# Antibody Fv variants against a Leptospira PIN domain protein

## The starting design and how it sits

The starting design is an antibody Fv modelled against a PIN domain protein from Leptospira, the toxin component of a toxin-antitoxin system. All structures and binding outcomes here are computed predictions, and none comes from an assay.

Target sequence: MPANLLADGNVDIRIVRELGNFGYIVHSISEDYKGLSDYQIIQLAKRLDSVILTLDKDFGEWVFSHKEDSLGVIFLRYDAKEYQKITVSLTKLLELHDVNLKGKFAILTLTKVRIREIHL

Starting design: VH: QVQLVQSGAEVKKPGSSVKVSCKASGGDLSRAIISWVRQAPGQGLEYLGEVILRSGKTNYNKKFKGRVTITADKSTSTAYMELSSLRSEDTAVYYCARGNLYRGFVPEQFDYWGQGTMVTVSS VL: DVVMTQSPLSLPVTLGQPASISCRSSQSELHSGVNNQLNWFQQRPGQSPRRLIYKVSNRDSGVPDRFSGSGSGTDFTLKISRVEAEDVGVYYCMQINPTTDTFGQGTKLEIK

Predicted starting complex, target first:
Amino acid sequence: MPANLLADGNVDIRIVRELGNFGYIVHSISEDYKGLSDYQIIQLAKRLDSVILTLDKDFGEWVFSHKEDSLGVIFLRYDAKEYQKITVSLTKLLELHDVNLKGKFAILTLTKVRIREIHL
Amino acid sequence: QVQLVQSGAEVKKPGSSVKVSCKASGGDLSRAIISWVRQAPGQGLEYLGEVILRSGKTNYNKKFKGRVTITADKSTSTAYMELSSLRSEDTAVYYCARGNLYRGFVPEQFDYWGQGTMVTVSS
Amino acid sequence: DVVMTQSPLSLPVTLGQPASISCRSSQSELHSGVNNQLNWFQQRPGQSPRRLIYKVSNRDSGVPDRFSGSGSGTDFTLKISRVEAEDVGVYYCMQINPTTDTFGQGTKLEIK
């Protein structure tokens, strides 16, 4: 089963739409849940059984420091004009790791992925 | 075409518990959520909680946390709702309804409802 | 917790005339966003609820086009352009929130 995704408000809507075209289900904070706090986004991700997609390093560190080991987080680092390339990299990551991203923190750039376990 | 079929009506004494079943069939159930909603006589609708069929992951209305237990048997596509320590106020019709993991991007959110199960709590 | 407030709670309507039902979502300063996960349901006497509208304004399959939904922010409206006898029942709004789902109190529509 492809992973279900929750895109934080800072994720480019074009990435959300391209992921949808690849068959991923992506919940969009900016479209449907604008204004949620980081804590509320985490609660929504848990309820929706979703991996969180974000550009916010502080959010990723919040999840890590609070040991939210039932969540998966993908942190995107890329130049905004290269959104298509990061989307391709993201789909490759999702194909390799599918539902196994829960409890992991992934940092994804155009050329690299680093994956860490979120400790209890 | 999706169908949700619930177990039959129950009459219970205060202090006991009740377990209502909801069998889902038809359509694509791989990402289905089964939600539980109740309606006391003459009253409105009240959300109780839900379960994701494929994983058994639950979410509860905090008002009922501790008294409601929702489970799933994915091999039979059946969800169960158990309410314990029954009171007369728990007399209601209990409905199941379908949801979907893809909430904001698909129309399958409370789009099919079961027929309802009347639970009467009386001494 | 979010509270959904419907108005009116009782709505007598002359056959063939329009009807309008409003639904307002409560908010706190800590939850200031727009949540467009708002559904409308119809419950005919003695029946299970039936979804009419999802995500504010999307009409469900098989729902007559005399039903329409609108709204934004905290204020939402269900309209029936021409009420028919089969429209009698109770109408509920419902908002999907991060931790729970919340129904409005219901609006009972009757033909006068």

Numbering is sequential along each chain. Binder residues are marked heavy or light.

Target R47, on a helix, forms salt bridges with heavy E50 and light D101. It also hydrogen bonds to heavy Y47 and the backbones of light N97 and T100, and lies against heavy N59. In CDR-H3, the backbone of heavy L101 hydrogen bonds to target H27, heavy Y102 rests on target I25, and heavy R103 touches target L48, close to the like charge of R47. Light P98 covers target L36 and L44, while light K55 pairs with target D32.

## CDR-H3 and the light-chain loops

The first variant, heavy Y102→F / light G33→S / light P98→D, underperforms the start by a wide margin in silico. It has no reliable pose, so any explanation rests on the earlier contacts. Heavy Y102 loses its hydroxyl beside target I25, and light G33 gains a side chain near target K34 and G35. The aspartate replacing light P98 would put a charge against target L36 and L44, which is plausibly costly, though the three effects cannot be separated.

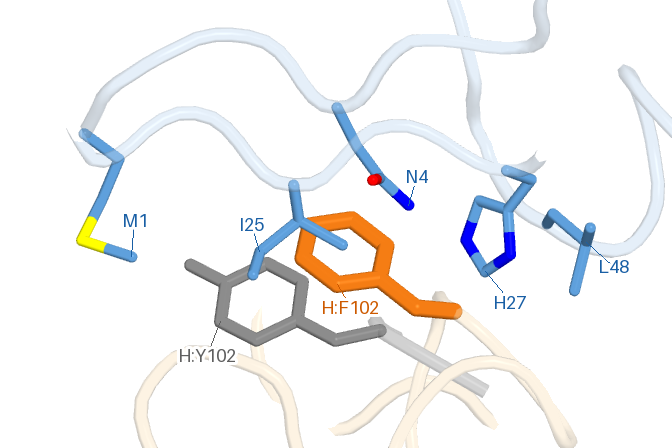
Heavy Y102→F, overlaid on the earlier pose near target I25, H27 and L48, with the old side chain gray, the new one orange and target residues blue. Each close-up shows one of several predicted models, with close polar atoms joined by dashes; some don't hold up in repeat predictions, and the text doesn't count them.

With light Q37→R, predicted binding is stronger. The CDR-L1 glutamine only grazes target D32 and Y33, whereas arginine lies against Y33. Its reach and flat, cationic end probably suit the aromatic ring. This variant becomes the current lead.

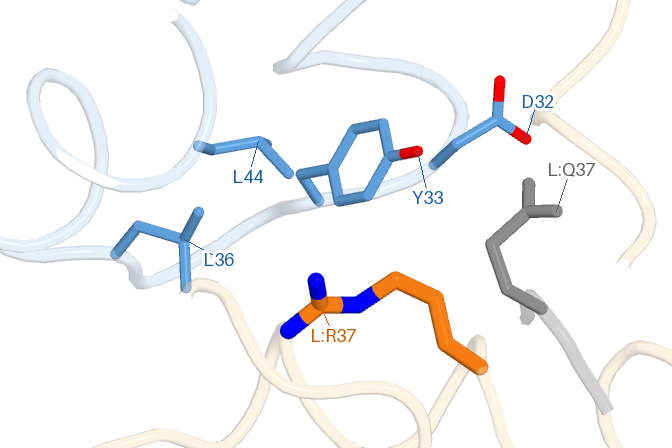
Light Q37→R beside target D32 and Y33.

## Around target R47 and I25

Heavy I52→T / heavy R54→T / light D101→F is computed to be highly unfavorable, and its placement is uncertain. In the current lead, heavy I52 skims target R47 to D49, and heavy R54 touches target M1 and hydrogen bonds to N4. Threonine probably cannot reach as far as that arginine, and phenylalanine cannot replace the salt bridge from light D101 to target R47. Either loss could contribute.

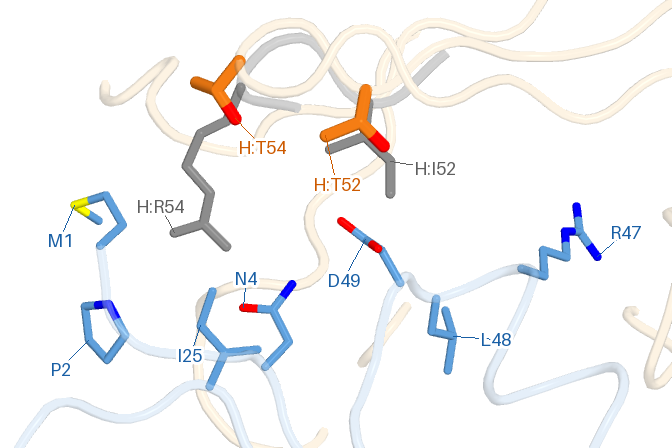
Heavy R54→T and I52→T, overlaid on the earlier pose near target M1, N4 and R47 to D49.

Predicted binding is much weaker for heavy Y102→V / heavy R103→L / light D101→I, which yields no dependable pose. Both CDR-H3 residues make only glancing contact around target I25 in the current lead. Removing the light-chain carboxylate from target R47 therefore seems the likelier cause, although that substitution is not tested alone.

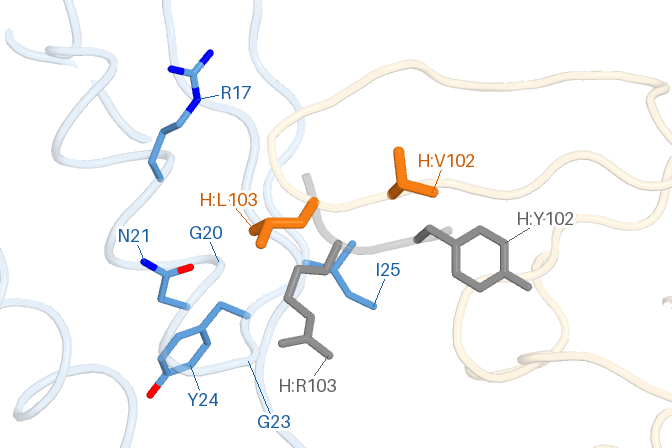
Heavy R103→L and Y102→V near target G20, Y24 and I25.

Heavy R31→K / heavy I52→T / heavy Y102→F greatly underperforms in silico, with no settled binding geometry. Heavy R31, in CDR-H1, rests on target I25 in the current lead, and the other two residues hardly meet the target. Lysine keeps the charge and phenylalanine keeps the ring, so the contacts do not explain such a large drop.

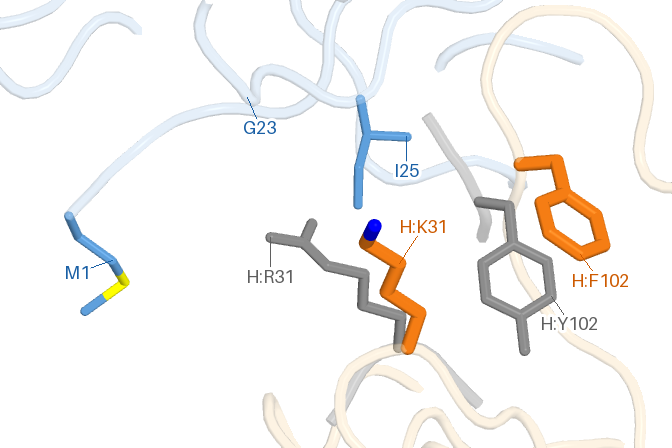
Heavy Y102→F and R31→K near target M1, G23 and I25.

## CDR-H2 and CDR-L1

For heavy N59→Q / light N36→R / light R37→Y, predicted binding is far weaker and the pose is unreliable. The substitutions lengthen the amide beside target R47, add a large cation near target E31 and D32, and replace the arginine on target Y33 with a ring. The added charge looks complementary, so crowding is one possible explanation.

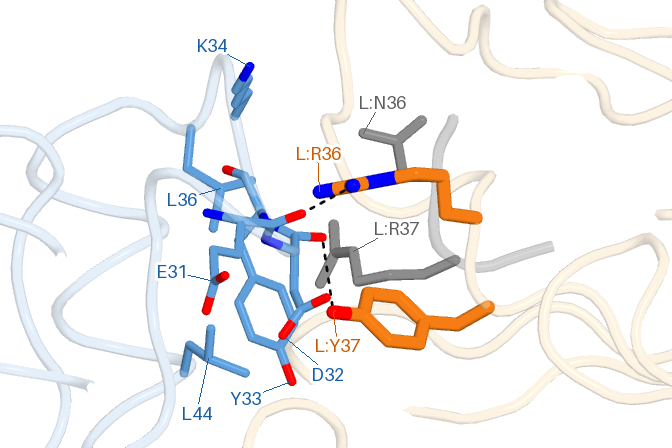
Light R37→Y and N36→R near target E31, D32 and Y33.

Heavy K57→N is computed to be unfavorable. Both residues hydrogen bond to the backbone of target K46, but only lysine also lies against target D49. A long, positive side chain appears to suit this acidic loop residue. New contacts elsewhere, from heavy L101, heavy F105 and light H31 to target L48, D32 and L36 respectively, do not compensate.

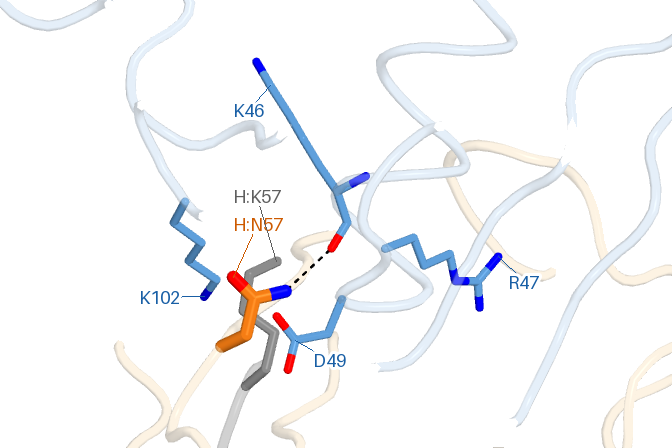
Heavy K57→N near target K46, R47 and D49.

Heavy N59→V / heavy R103→K / light L30→I underperforms the current lead in silico. Valine still touches target R47, lysine settles against target G20, and isoleucine gives up a faint contact with target G35. The backbone hydrogen bond from light T100 to target R47 also disappears. Disturbance around that arginine may be responsible, but it cannot be assigned to one substitution.

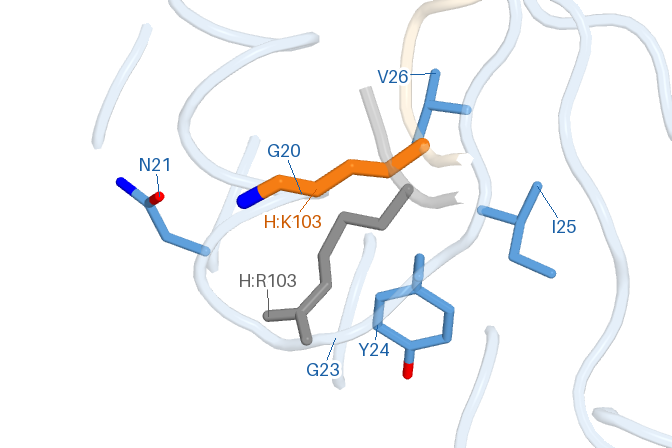
Heavy R103→K near target G20, N21 and Y24.

## The light chain at target D32, Y33 and R47

Light G33→N / light R37→Q / light N97→G leaves predicted binding about the same, and the current lead stays. The new asparagine meets target G35. Glutamine contacts target D32 and Y33 and hydrogen bonds to the D32 backbone. Glycine at light 97 preserves the hydrogen bond to target R47, which uses the binder's main chain.

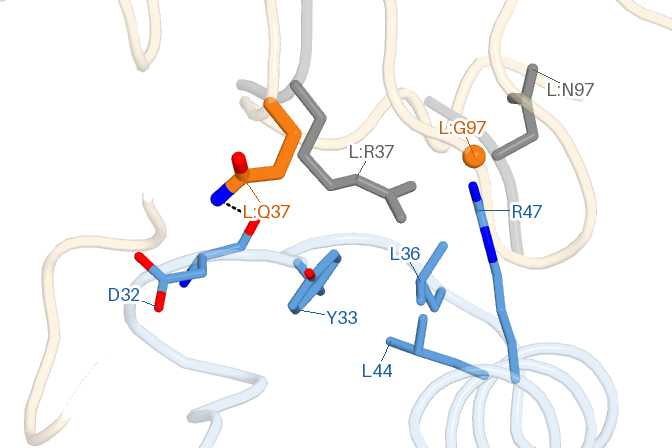
Light R37→Q and N97→G with target D32, Y33 and R47.

Heavy F105→G / light R37→Q / light N97→L outperforms the current lead in silico. Glycine gives up the phenylalanine's marginal contact with target H27. Glutamine hydrogen bonds to target D32 while touching Y33, and leucine retains the backbone bond to target R47. Because light 37 returns to its starting residue, the advantage over the start lies with the other two substitutions, singly or together, though their contacts do not show why. All three are carried forward.

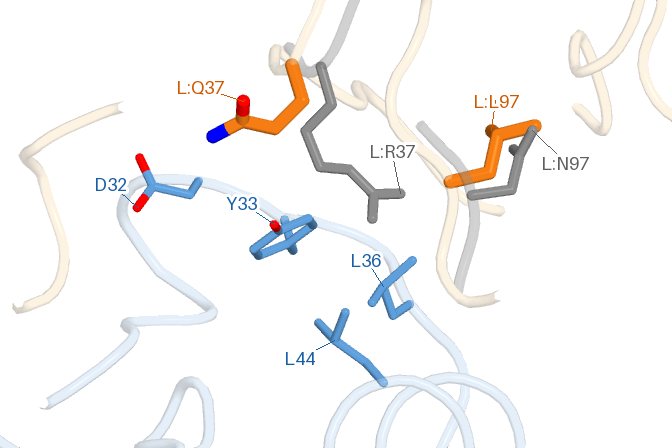
Light R37→Q and N97→L with target D32, Y33, L36 and L44.

## CDR-H3 along the target strand, and the neighboring loops

Predicted binding is weaker with heavy R103→E. Arginine brushes target G20 and Y24, while glutamate holds no lasting contact. A negative charge may be poorly suited here, but such faint contacts offer little explanation.

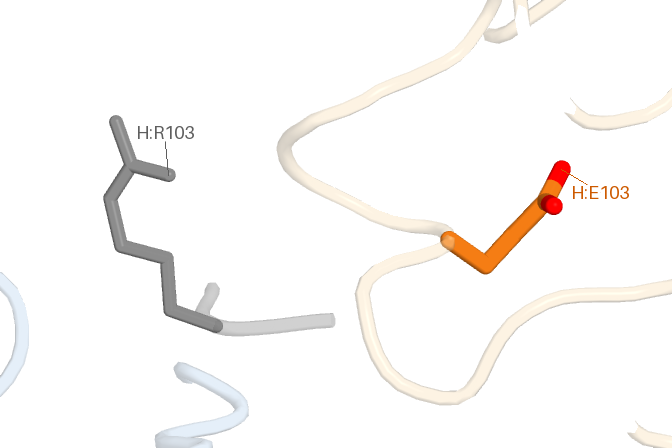
Heavy R103→E, with the old binder overlaid on the new pose and no target residue close enough to draw.

Heavy N59→E / heavy G104→Q / light D101→Y is computed to be strongly unfavorable and gives no trustworthy pose. Tyrosine removes a salt bridge to target R47, and placing an acid at heavy 59, beside the same arginine, does not rescue the combination. Heavy G104 sits close to target V26 on a strand, where a glutamine side chain may not fit.

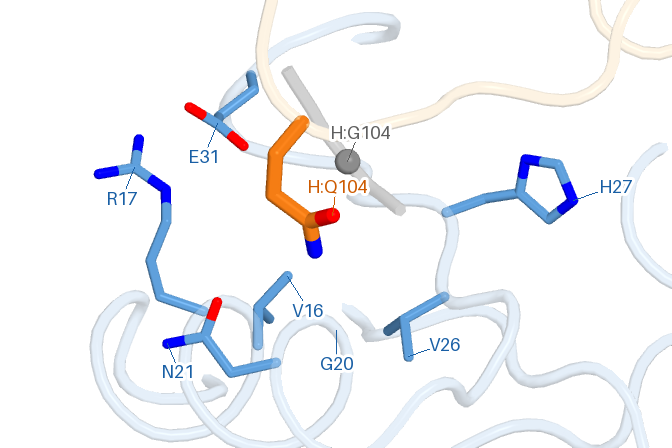
Heavy G104→Q, overlaid on the earlier pose near target G20, V26 and H27.

Light N36→Y / light K55→Y / light P98→M underperforms severely in silico, leaving its new contacts uncertain. In the current lead, light N36 hydrogen bonds to the backbone of target E31, light K55 forms a salt bridge with target D32, and light P98 rests on target L36 and Q40. Bulky tyrosines may disrupt the polar pairing, and losing proline may loosen CDR-L3.

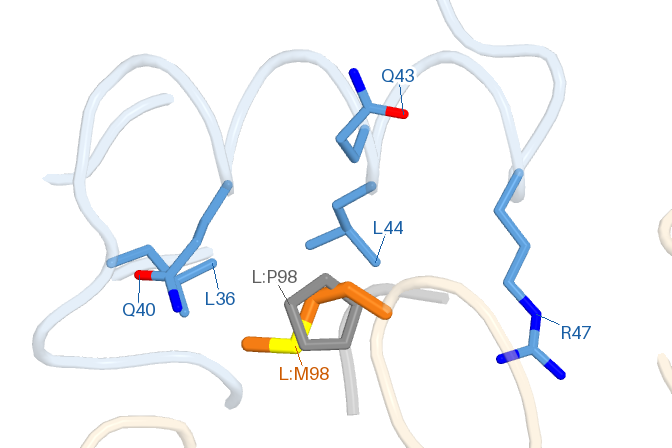
Light P98→M near target L36, Q40 and L44.

With heavy Y102→I / heavy R103→T / heavy F110→K, predicted binding is stronger. Isoleucine stays in slight contact with target I25 and H27. Threonine grazes target I25 and V26 in addition to G20 and Y24. Neither residue at heavy 110 has a persistent target contact. Smaller, β-branched side chains may help CDR-H3 lie along the strand, but no single substitution can be credited. The variant becomes the current lead.

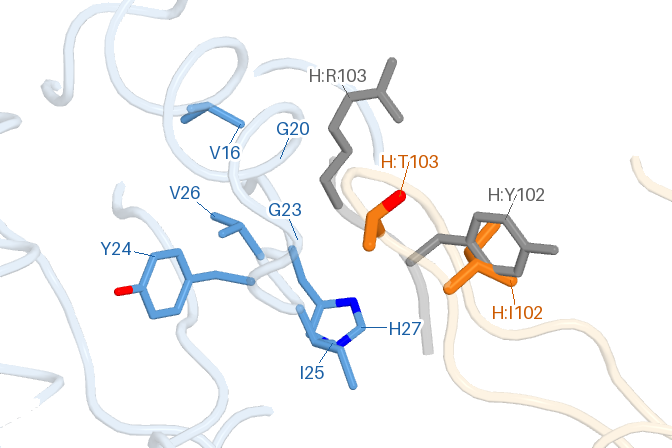
Heavy R103→T and Y102→I near target G20 and Y24 to H27.

## The whole interface

This last variant is the best overall, with predicted binding far stronger than the start and a moderately confident modelled interface. It carries heavy Y102→I / R103→T / F105→G / F110→K and light N97→L.

Final design: VH: QVQLVQSGAEVKKPGSSVKVSCKASGGDLSRAIISWVRQAPGQGLEYLGEVILRSGKTNYNKKFKGRVTITADKSTSTAYMELSSLRSEDTAVYYCARGNLITGGVPEQKDYWGQGTMVTVSS VL: DVVMTQSPLSLPVTLGQPASISCRSSQSELHSGVNNQLNWFQQRPGQSPRRLIYKVSNRDSGVPDRFSGSGSGTDFTLKISRVEAEDVGVYYCMQILPTTDTFGQGTKLEIK

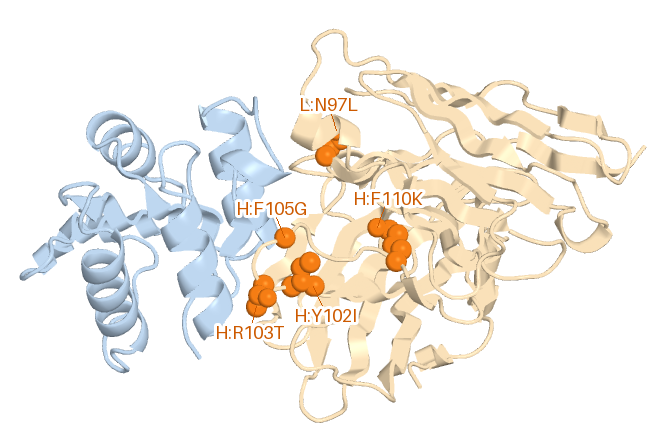
The final complex, with the target pale blue, the binder pale orange and side chains that differ from the start as orange spheres.

## What the target wants from a binder

The predictions favor enclosing target R47 with acids at heavy 50 and light 101 and backbone hydrogen bonds from light 97 and 100. The bond from light 97 persists with asparagine, glycine or leucine. Nearby, lysine is preferred to asparagine at heavy 57, beside target D49.

Along target I25 to H27, they favor a less bulky CDR-H3, with heavy L101 and P107 supplying nonpolar contact and heavy G104 pairing backbone to backbone with target V26. Target D32 and Y33 accommodate a long polar residue, glutamine or arginine, at light 37. Target L36 is met by the nonpolar light V34 and P98.

The predictions argue against glutamate at heavy 103. Replacing light D101, light P98 or heavy I52 also looks risky: every variant that does so is computed to bind far more weakly, although each carries other substitutions as well.